The target is a bacterial SnoaL-like domain-containing protein. Its binding site is mostly helix and loop, with a small contribution from strands.

Target sequence: MTKQEMDATAEAYFTAVCAGDAEQLRALFADDVRWRIPKGAIEPYGGVHQGAEKIVGMMLGAVGESFVAGSQRFHVRTTLIGDDVVCKETEMTATAPDGRAYRNDYTFFFAFRGGSISEIREHVDTRYAAEFFG

The starting binder was an antibody Fv: VH: QVQLQQSGAELMKPGASVKISCKATGYNFTYSFMEWVKQRPGHGLEWIGEIFPGAGDTNYNEKFKGKATFTADTSSNTAYMQLSSLTSEDSAVYYCARLKMLIYALIWYWGQGTSVTVSS VL: DIKMTQSPSSMYASLGERVTITCKASQDIGKTLSWFQQKPGKSPKTLIYRASRLEDGVPSRFSGSGSGQDYSLTISSLEYEDMGIYYCLQDSLDSSTFGSGTKLEIK

Folding the sequences together gives this model.
């Protein structure tokens, strides 16, 4: 993949997640894609998850239950593009069903193989997230 | 509103198999885990395992491997648990439960239970 | 494997009394703990999730607290309808462990 194609695919990930579009999101992933979440994240999310269909369902299920539809936005601060990886430093904003504003720092590393995302490494302020929902 | 409707009570003979159904309404069946739980008098609640219907992924408590098998039919929003080679130890109430997954919280919504009785 | 130690196994209490039930995990579980109520002949009902969050429709006399390995469920003023069995659960995607249960009876 060219660097432009990798960057466009990483941006399409945010578009698909924010739209809740399972088909679009699935199309970006290798069949054996991995989703790595910080160990400090609360079970069931902390650790490594594998498999495109499972990950799409988990991502869209959790977002759909946690935030008002259409309220999620990723505001990219920094893009770094390597040979087979794109890093996106973002602030994610959303509205919870009870009306509270969620604002958290999310940094993503998207690894690529064969034209598809093969791993998503998510870094997030897990303390903020746990206190907001906990 | 989340609702889980389980199939009716079963009276079974030793060595037989039984299949319990759990029909889900009120949420996206393919985006939540379905949990299975056993309850015998005097033994409390015991986790059997789970299925992710959207992908068919299963995870079994080691104690129940070979005893329980989970399947799901996404066209009918119905999860199934089959119990094989029934013995009196399998006489229990079996629950399905939907696991509502928030970003950092889990919430259980329970079916009404299915009684299985294995007669000698 | 995470072990959940729930106590007491049973108790008698009077109407209006403050009741506390405890669960201790064998390791830090990061508040991944739920409390359920099971009335006779009924399925379990979620009272508390994430250690302290009250499920919709659950009376405010129920509260949960704790962190790390130590968790408790409190009924601030016992009512007759609160009779039943109470379970804690450590929940995760890979495995889930129930406490042994507490039977609550009213004098």
């Amino acid at each position: 993949m060219t660097k432009q194609e990798m960057d466009a695919t990483a941006e399409a990930y945010f578009t698909a997640v924010c739209a809740g579009d399972a088909e679009q999101l699935r199309a970006l992933f290798a069949d054996d894609v991995r989703w790595r979440i910080p160990k400090g994240a609360i079970e069931p999310y902390g650790g490594v998850h594998q498999g495109a269909e499972k990950i799409v369902g988990m991502m869209l299920g959790a977002v759909g239950e946690s935030f008002v539809a259409g309220s999620q936005r990723f505001h990219v601060r920094t893009t770094l593009i390597g040979d087979d990886v794109v890093c996106k430093e973002t602030e994610m904003t959303a509205t919870a069903p009870d009306g509270r504003a969620y604002r958290n720092d999310y940094t993503f590393f998207f690894a690529f193989r064969g034209g598809s995302i093969s791993e998503i490494r998510e870094h997030v302020d897990t303390r903020y997230a746990a206190e907001f929902f906990g | 509103q989340v609702q889980l409707q389980q199939s009716g009570a079963e009276l079974m003979k030793p060595g037989a198999s039984v299949k319990i159904s759990c029909k889900a309404t009120g949420y996206n069946f393919t985006y939540s885990f379905m949990e299975w739980v056993k309850q015998r008098p005097g033994h409390g609640l015991e986790w059997i395992g789970e299925i992710f219907p959207g992908a068919g992924d299963t995870n079994y408590n080691e104690k129940f491997k070979g005893k329980a098998t989970f399947t799901a039919d996404t066209s009918s929003n119905t999860a199934y648990m089959q119990l094989s080679s029934l013995t009196s130890e399998d006489s229990a109430v079996y629950y399905c439960a939907r696991l509502k997954m928030l970003i950092y919280a889990l919430i259980w919504y329970w079916g009404q239970g299915t009684s299985v009785t294995v007669s000698s | 494997d995470i072990k959940m130690t729930q106590s007491p196994s049973s108790m008698y209490a009077s109407l209006g009394e403050r009741v506390t039930i405890t669960c201790k995990a064998s390791q830090d579980i990061g508040k991944t703990l739920s409390w359920f109520q099971q009335k006779p002949g009924k399925s379990p009902k979620t009272l508390i999730y994430r250690a302290s969050r009250l499920e919709d429709g659950v009376p405010s006399r129920f509260s949960g607290s704790g962190s790390g390995q130590d968790y408790s469920l409190t009924i601030s003023s016992l009512e007759y309808e609160d009779m039943g069995i109470y379970y804690c659960l450590q929940d995760s995607l890979d495995s889930s462990t129930f406490g042994s249960g507490t039977k609550l009876e009213i004098k």

Every structure and binding effect described here was computed, not measured. H: and L: mark the binder's heavy and light chains, each numbered sequentially, and unprefixed residues belong to the target.

## Candidate 1

H:A55E/H:Y104L changed a CDR-H2 alanine lying against E53 and K54, and a CDR-H3 tyrosine touching A41, I42, A129 and F133. In terms of predicted binding, this was a large step backward from the starting design. No reliable pose emerged. Glutamate may have been repelled by E53, or leucine may have filled the tyrosine's space poorly.

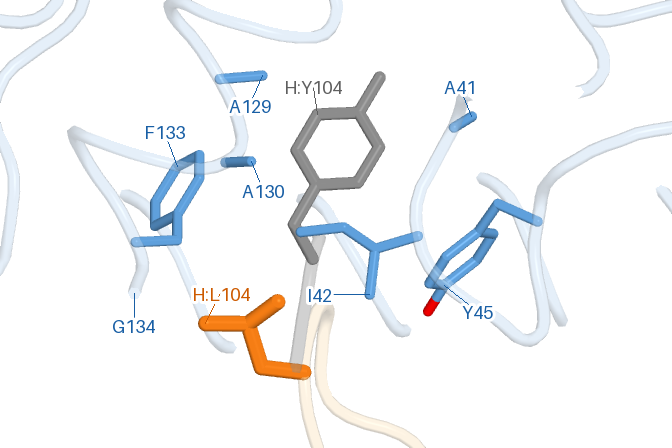
H:Y104L near I42, A129 and F133, with the old side chain gray, the new one orange and target residues blue. These views use one predicted model apiece and draw its polar contacts as dashes; the text follows the consensus of the predictions, so the two can differ.

## Candidate 2

H:T58A/L:R53N replaced a threonine with no stable contact and a CDR-L2 arginine resting on G134, near the like-charged R100. The variant looked like a far worse binder in the model, and its placement was uncertain. Any relief of charge repulsion was apparently outweighed, perhaps by asparagine's shorter reach.

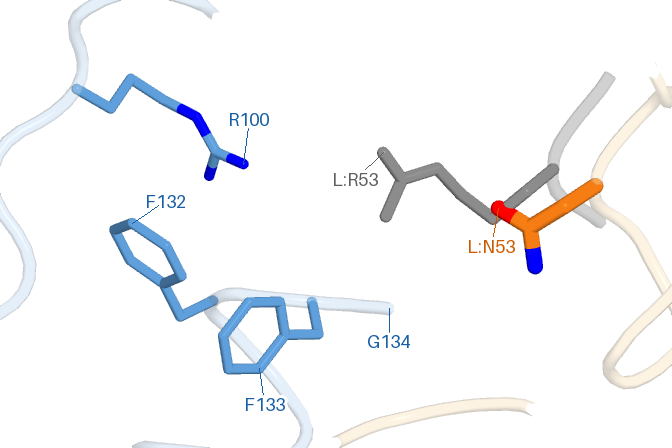
L:R53N with R100, F133 and G134.

## Candidate 3

H:M101L/H:L106W altered two CDR-H3 residues: the methionine lay against Y45 and M58, the leucine against P44. In silico, affinity declined sharply. No dependable complex was obtained. Tryptophan may have been too bulky beside P44, although the pair could not be separated.

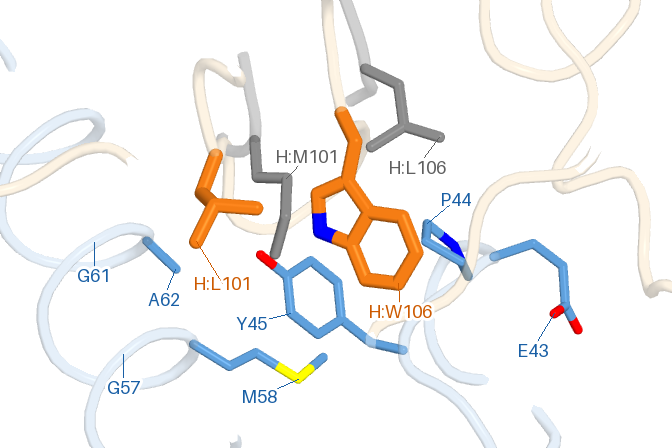
H:M101L/H:L106W with P44, Y45 and M58.

## Candidate 4

H:L102W/L:L93F enlarged two leucines. H:L102 touched E65 and made a backbone hydrogen bond to Y45, while L:L93, in CDR-L3, touched P44. With both in place, predicted binding was much weaker. The model found no convincing pose, possibly because one or both rings crowded the P44–Y45 loop.

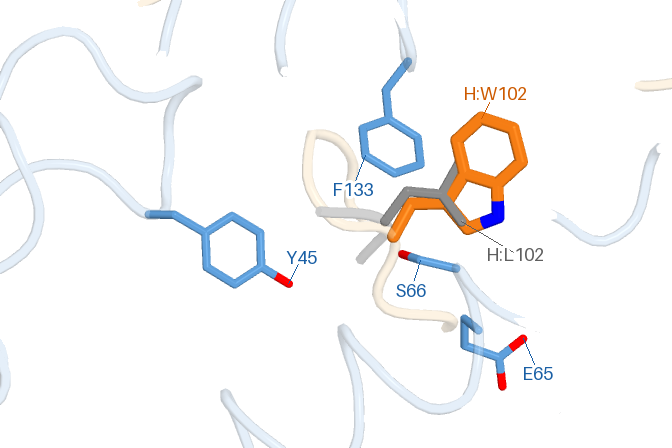
H:L102W with Y45, E65, S66 and F133.

## Candidate 5

H:K100Y/L:R50G removed a lysine salt-bridged to E65 and an arginine that grazed I42, A130 and G134. The pair was expected to lower affinity.

Tyrosine touched and hydrogen-bonded to E65, while glycine made no lasting contact. The binder shifted: L:T32 reached P44, but H:Y31 lost G57 and G61, and H:F52 lost M58. A neutral hydrogen bond may have been a poor substitute for the charge pair.

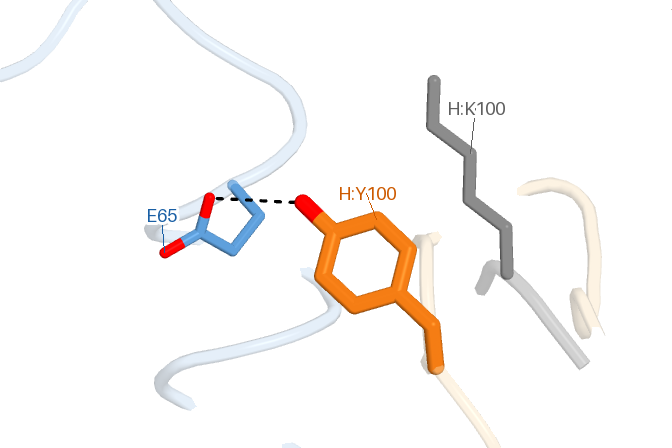
H:K100Y beside E65.

## Candidate 6

L:E55A/L:L93I changed a CDR-L2 glutamate with no stable contact and the leucine against P44. In terms of computed binding, this was an improvement, and it became the working design.

L:A55 also stayed clear of the target. L:I93 lay against Y45, H49 and M58 and formed a backbone-to-backbone hydrogen bond with P44, while H:D57 gained contact with K54. Isoleucine branches closer to the backbone than leucine and plausibly fitted this patch better, though removing the glutamate could also have helped.

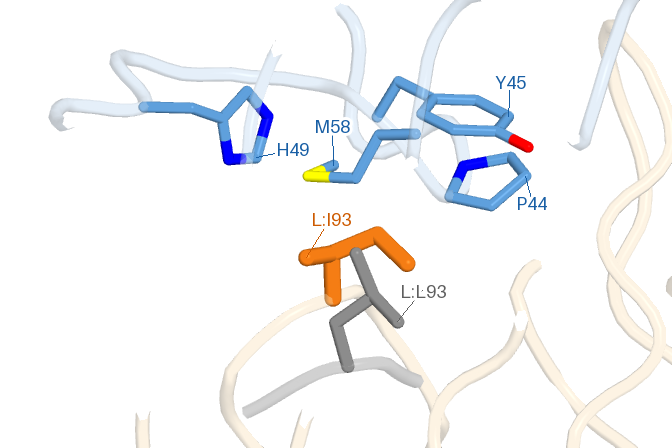
L:L93I with P44, Y45, H49 and M58.

## Candidate 7

H:M101L/H:L102F replaced the methionine on Y45 and M58 and the leucine that engaged Y45 and E65. The variant looked like a worse predicted binder than the working design.

H:L101 touched P44 and Y45, and H:F102 kept its predecessor's contacts. H:Y104 gained A41, L:R50 gained I42, and L:R53 hydrogen-bonded to the G134 backbone. However, L:I93 lost H49 and its bond to P44. The ring may have disturbed neighboring packing at a cost these gains did not cover.

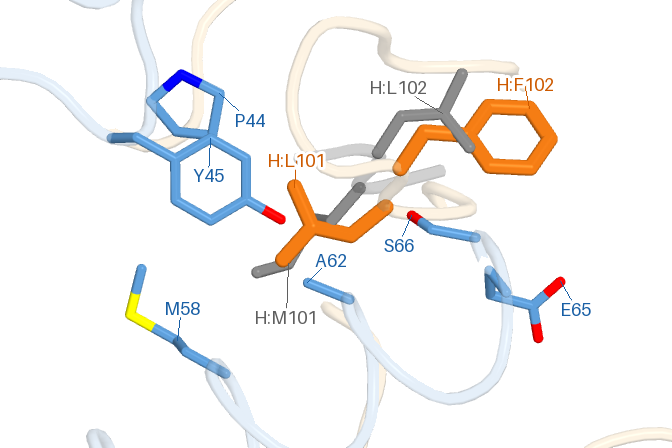
H:M101L/H:L102F with P44, Y45, M58 and E65.

## Candidate 8

H:M101K/H:Y104M changed the same methionine and the tyrosine, which now lay against E43, A129 and A130. In silico, affinity fell far below that of the working design. No trustworthy pose was found. Burying lysine's charge between Y45 and M58 was a plausible cause.

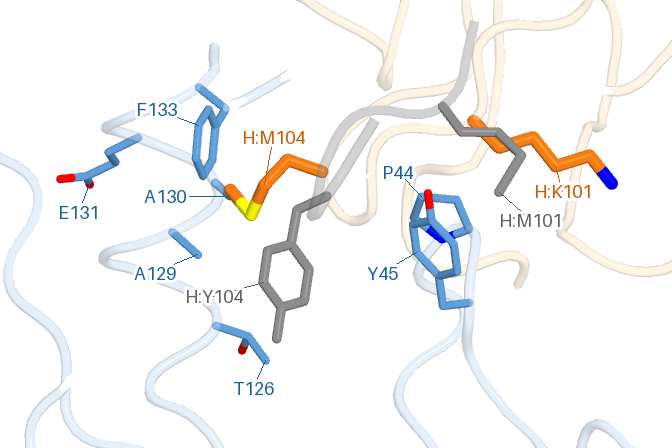
H:M101K/H:Y104M laid onto the earlier design's pose, with Y45, A129, A130 and F133.

## Candidate 9

H:M101L/L:K31R again changed the methionine on Y45 and M58, along with a CDR-L1 lysine lacking stable contacts. With these in place, predicted binding was stronger, and both were carried forward.

H:L101 sat against M58 and A62, L:R31 remained off the target, and L:I93 lost its hydrogen bond to P44. Leucine probably suited this nonpolar helix face. Since H:M101L had also appeared in two weaker candidates, its accompanying mutation evidently mattered, and it could not take sole credit here.

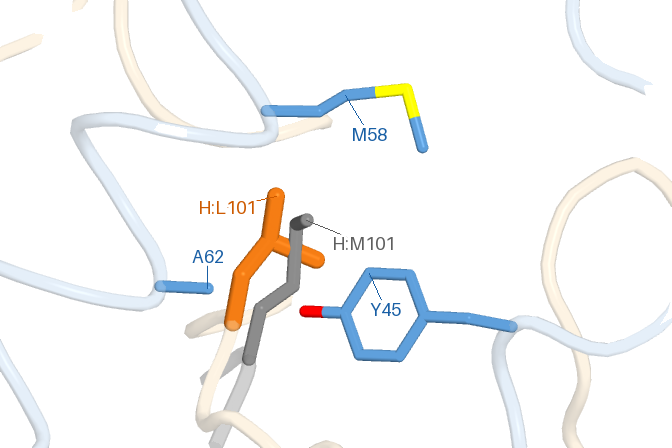
H:M101L with Y45, M58 and A62.

## Candidate 10

H:L99V/H:Y104M altered a CDR-H3 leucine with no steady contact and the tyrosine, here touching I42, A129 and F133. The pair was expected to leave affinity about the same, and was not kept.

H:V99 stayed off the target, while H:M104 preserved those contacts and added A130. A long, flexible nonpolar chain could apparently stand in for the ring, which cast more suspicion on the lysine in candidate 8.

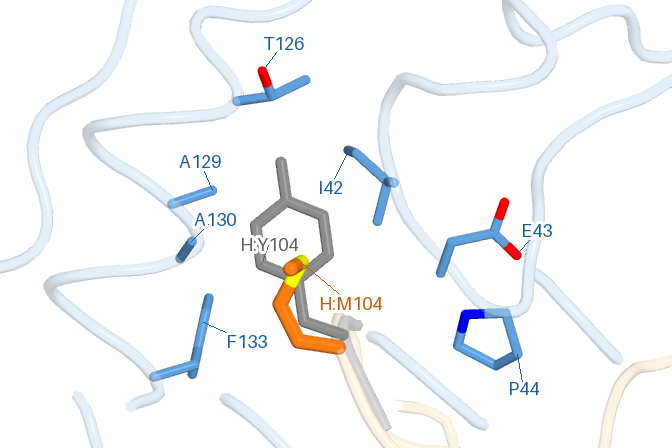
H:Y104M with I42, A129, A130 and F133.

## Candidate 11

H:Y31T/L:T32R replaced a CDR-H1 tyrosine covering G57, L60 and G61, and a CDR-L1 threonine against E43 and P44. In terms of modelled binding, this was a major step backward. The pose was unresolved. Glycines leave a flat helix surface that a ring can cover but threonine probably could not, and arginine may have been too large despite the nearby E43.

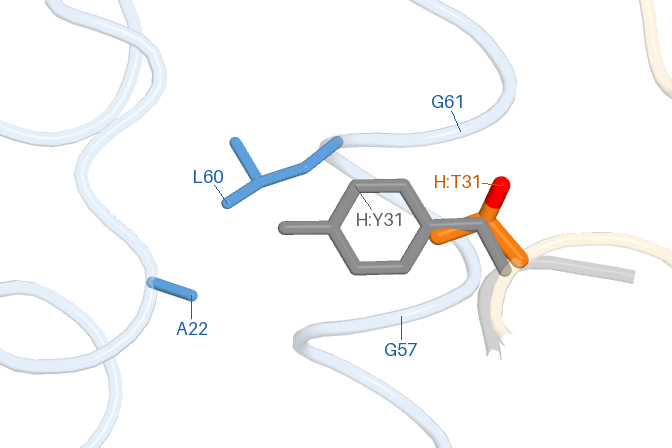
H:Y31T with G57, L60 and G61.

## Candidate 12

H:T30S/L:I93V shortened a CDR-H1 threonine that brushed G57 and the isoleucine against Y45, H49 and M58. The variant looked like a much worse binder in the prediction.

H:S30 had no stable contact and L:V93 only skimmed P44, although H:L101 gained Y45. Valine branches like isoleucine but is one carbon smaller, so lost reach was the likeliest explanation.

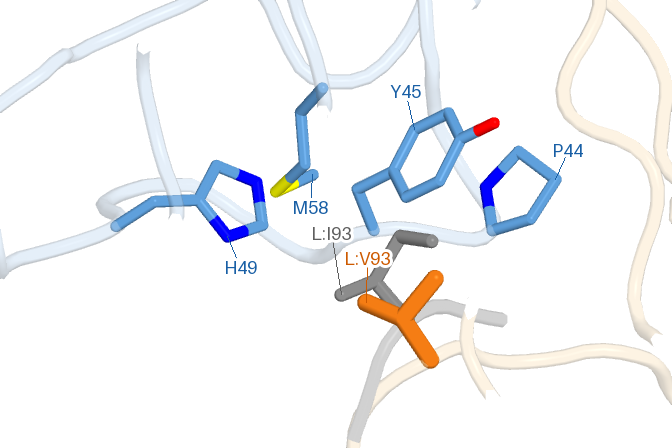
L:I93V with P44, Y45, H49 and M58.

## Candidate 13

H:N28I/H:I107V/L:R53K changed two residues without steady contacts, in CDR-H1 and CDR-H3, plus the arginine that touched G134 and now hydrogen-bonded to the F133 backbone. In silico, affinity improved, and this became the working design.

Lysine kept both interactions, and neither heavy-chain replacement engaged the target. The contacts therefore did not explain the gain.

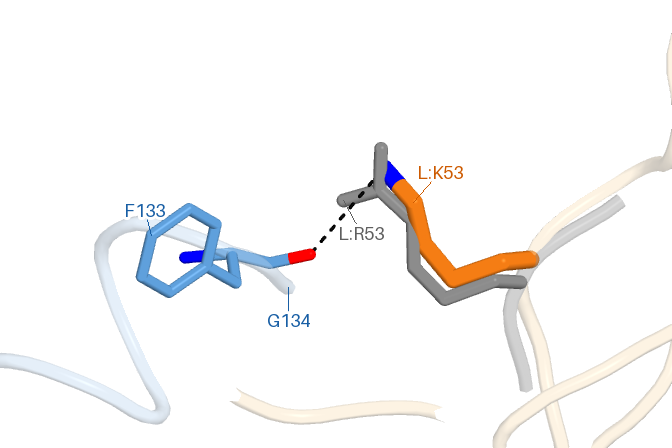
L:R53K with F133 and G134.

## Candidate 14

H:Y104G/L:R50E removed the ring lying against I42, A130 and F133 and reversed the charge of an arginine grazing A130 and G134. With these in place, predicted binding was weaker than for the working design.

H:G104 only brushed I42 through Y45, and L:E50 lightly touched E43 and P44. Lost nonpolar packing and repulsion from E43 could each have contributed.

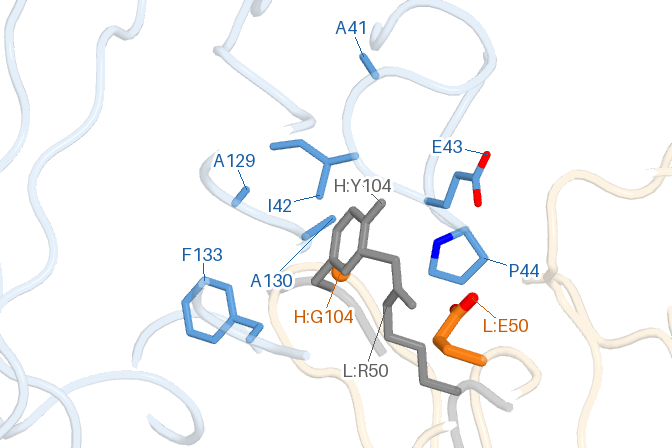
H:Y104G/L:R50E with I42, E43, P44, A130 and F133.

## The final design

Candidate 13 was the best overall, with a confidently modelled interface and far better predicted binding than the start. It carried H:N28I/H:M101L/H:I107V and L:K31R/L:R53K/L:E55A/L:L93I.

Final sequence: VH: QVQLQQSGAELMKPGASVKISCKATGYIFTYSFMEWVKQRPGHGLEWIGEIFPGAGDTNYNEKFKGKATFTADTSSNTAYMQLSSLTSEDSAVYYCARLKLLIYALVWYWGQGTSVTVSS VL: DIKMTQSPSSMYASLGERVTITCKASQDIGRTLSWFQQKPGKSPKTLIYRASKLADGVPSRFSGSGSGQDYSLTISSLEYEDMGIYYCLQDSIDSSTFGSGTKLEIK

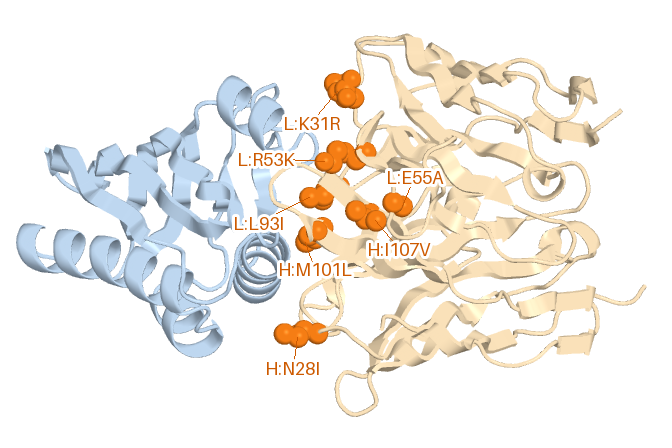
The final complex, with the target pale blue, the binder pale orange and side chains that differ from the start as orange spheres.

## What the target wants

The predictions favor a nonpolar CDR-H3 core: leucine at H:101 against M58 and A62, leucines at H:102 and H:106 along the P44–Y45 loop, and tyrosine or methionine at H:104 near I42 and F133. H:I103, never varied, touched A62, V63, S66, F67 and F133. Beside this core, isoleucine at L:93 reached Y45 and H49, and the aromatics H:Y31 and H:F52 covered the helix around G57.

Around these, the favored design paired H:R98 and H:K100 with E65, and H:D57 with K54. It also kept a long basic side chain at L:53, by the F133 backbone.

The predictions argue against aromatic bulk at H:102, H:106 or L:93, charge at H:101 or L:32, acids at H:55 or L:50, losing the H:100 charge, and small side chains at H:31, H:104 or L:93. Because mutations always came in groups, each preference remains an inference.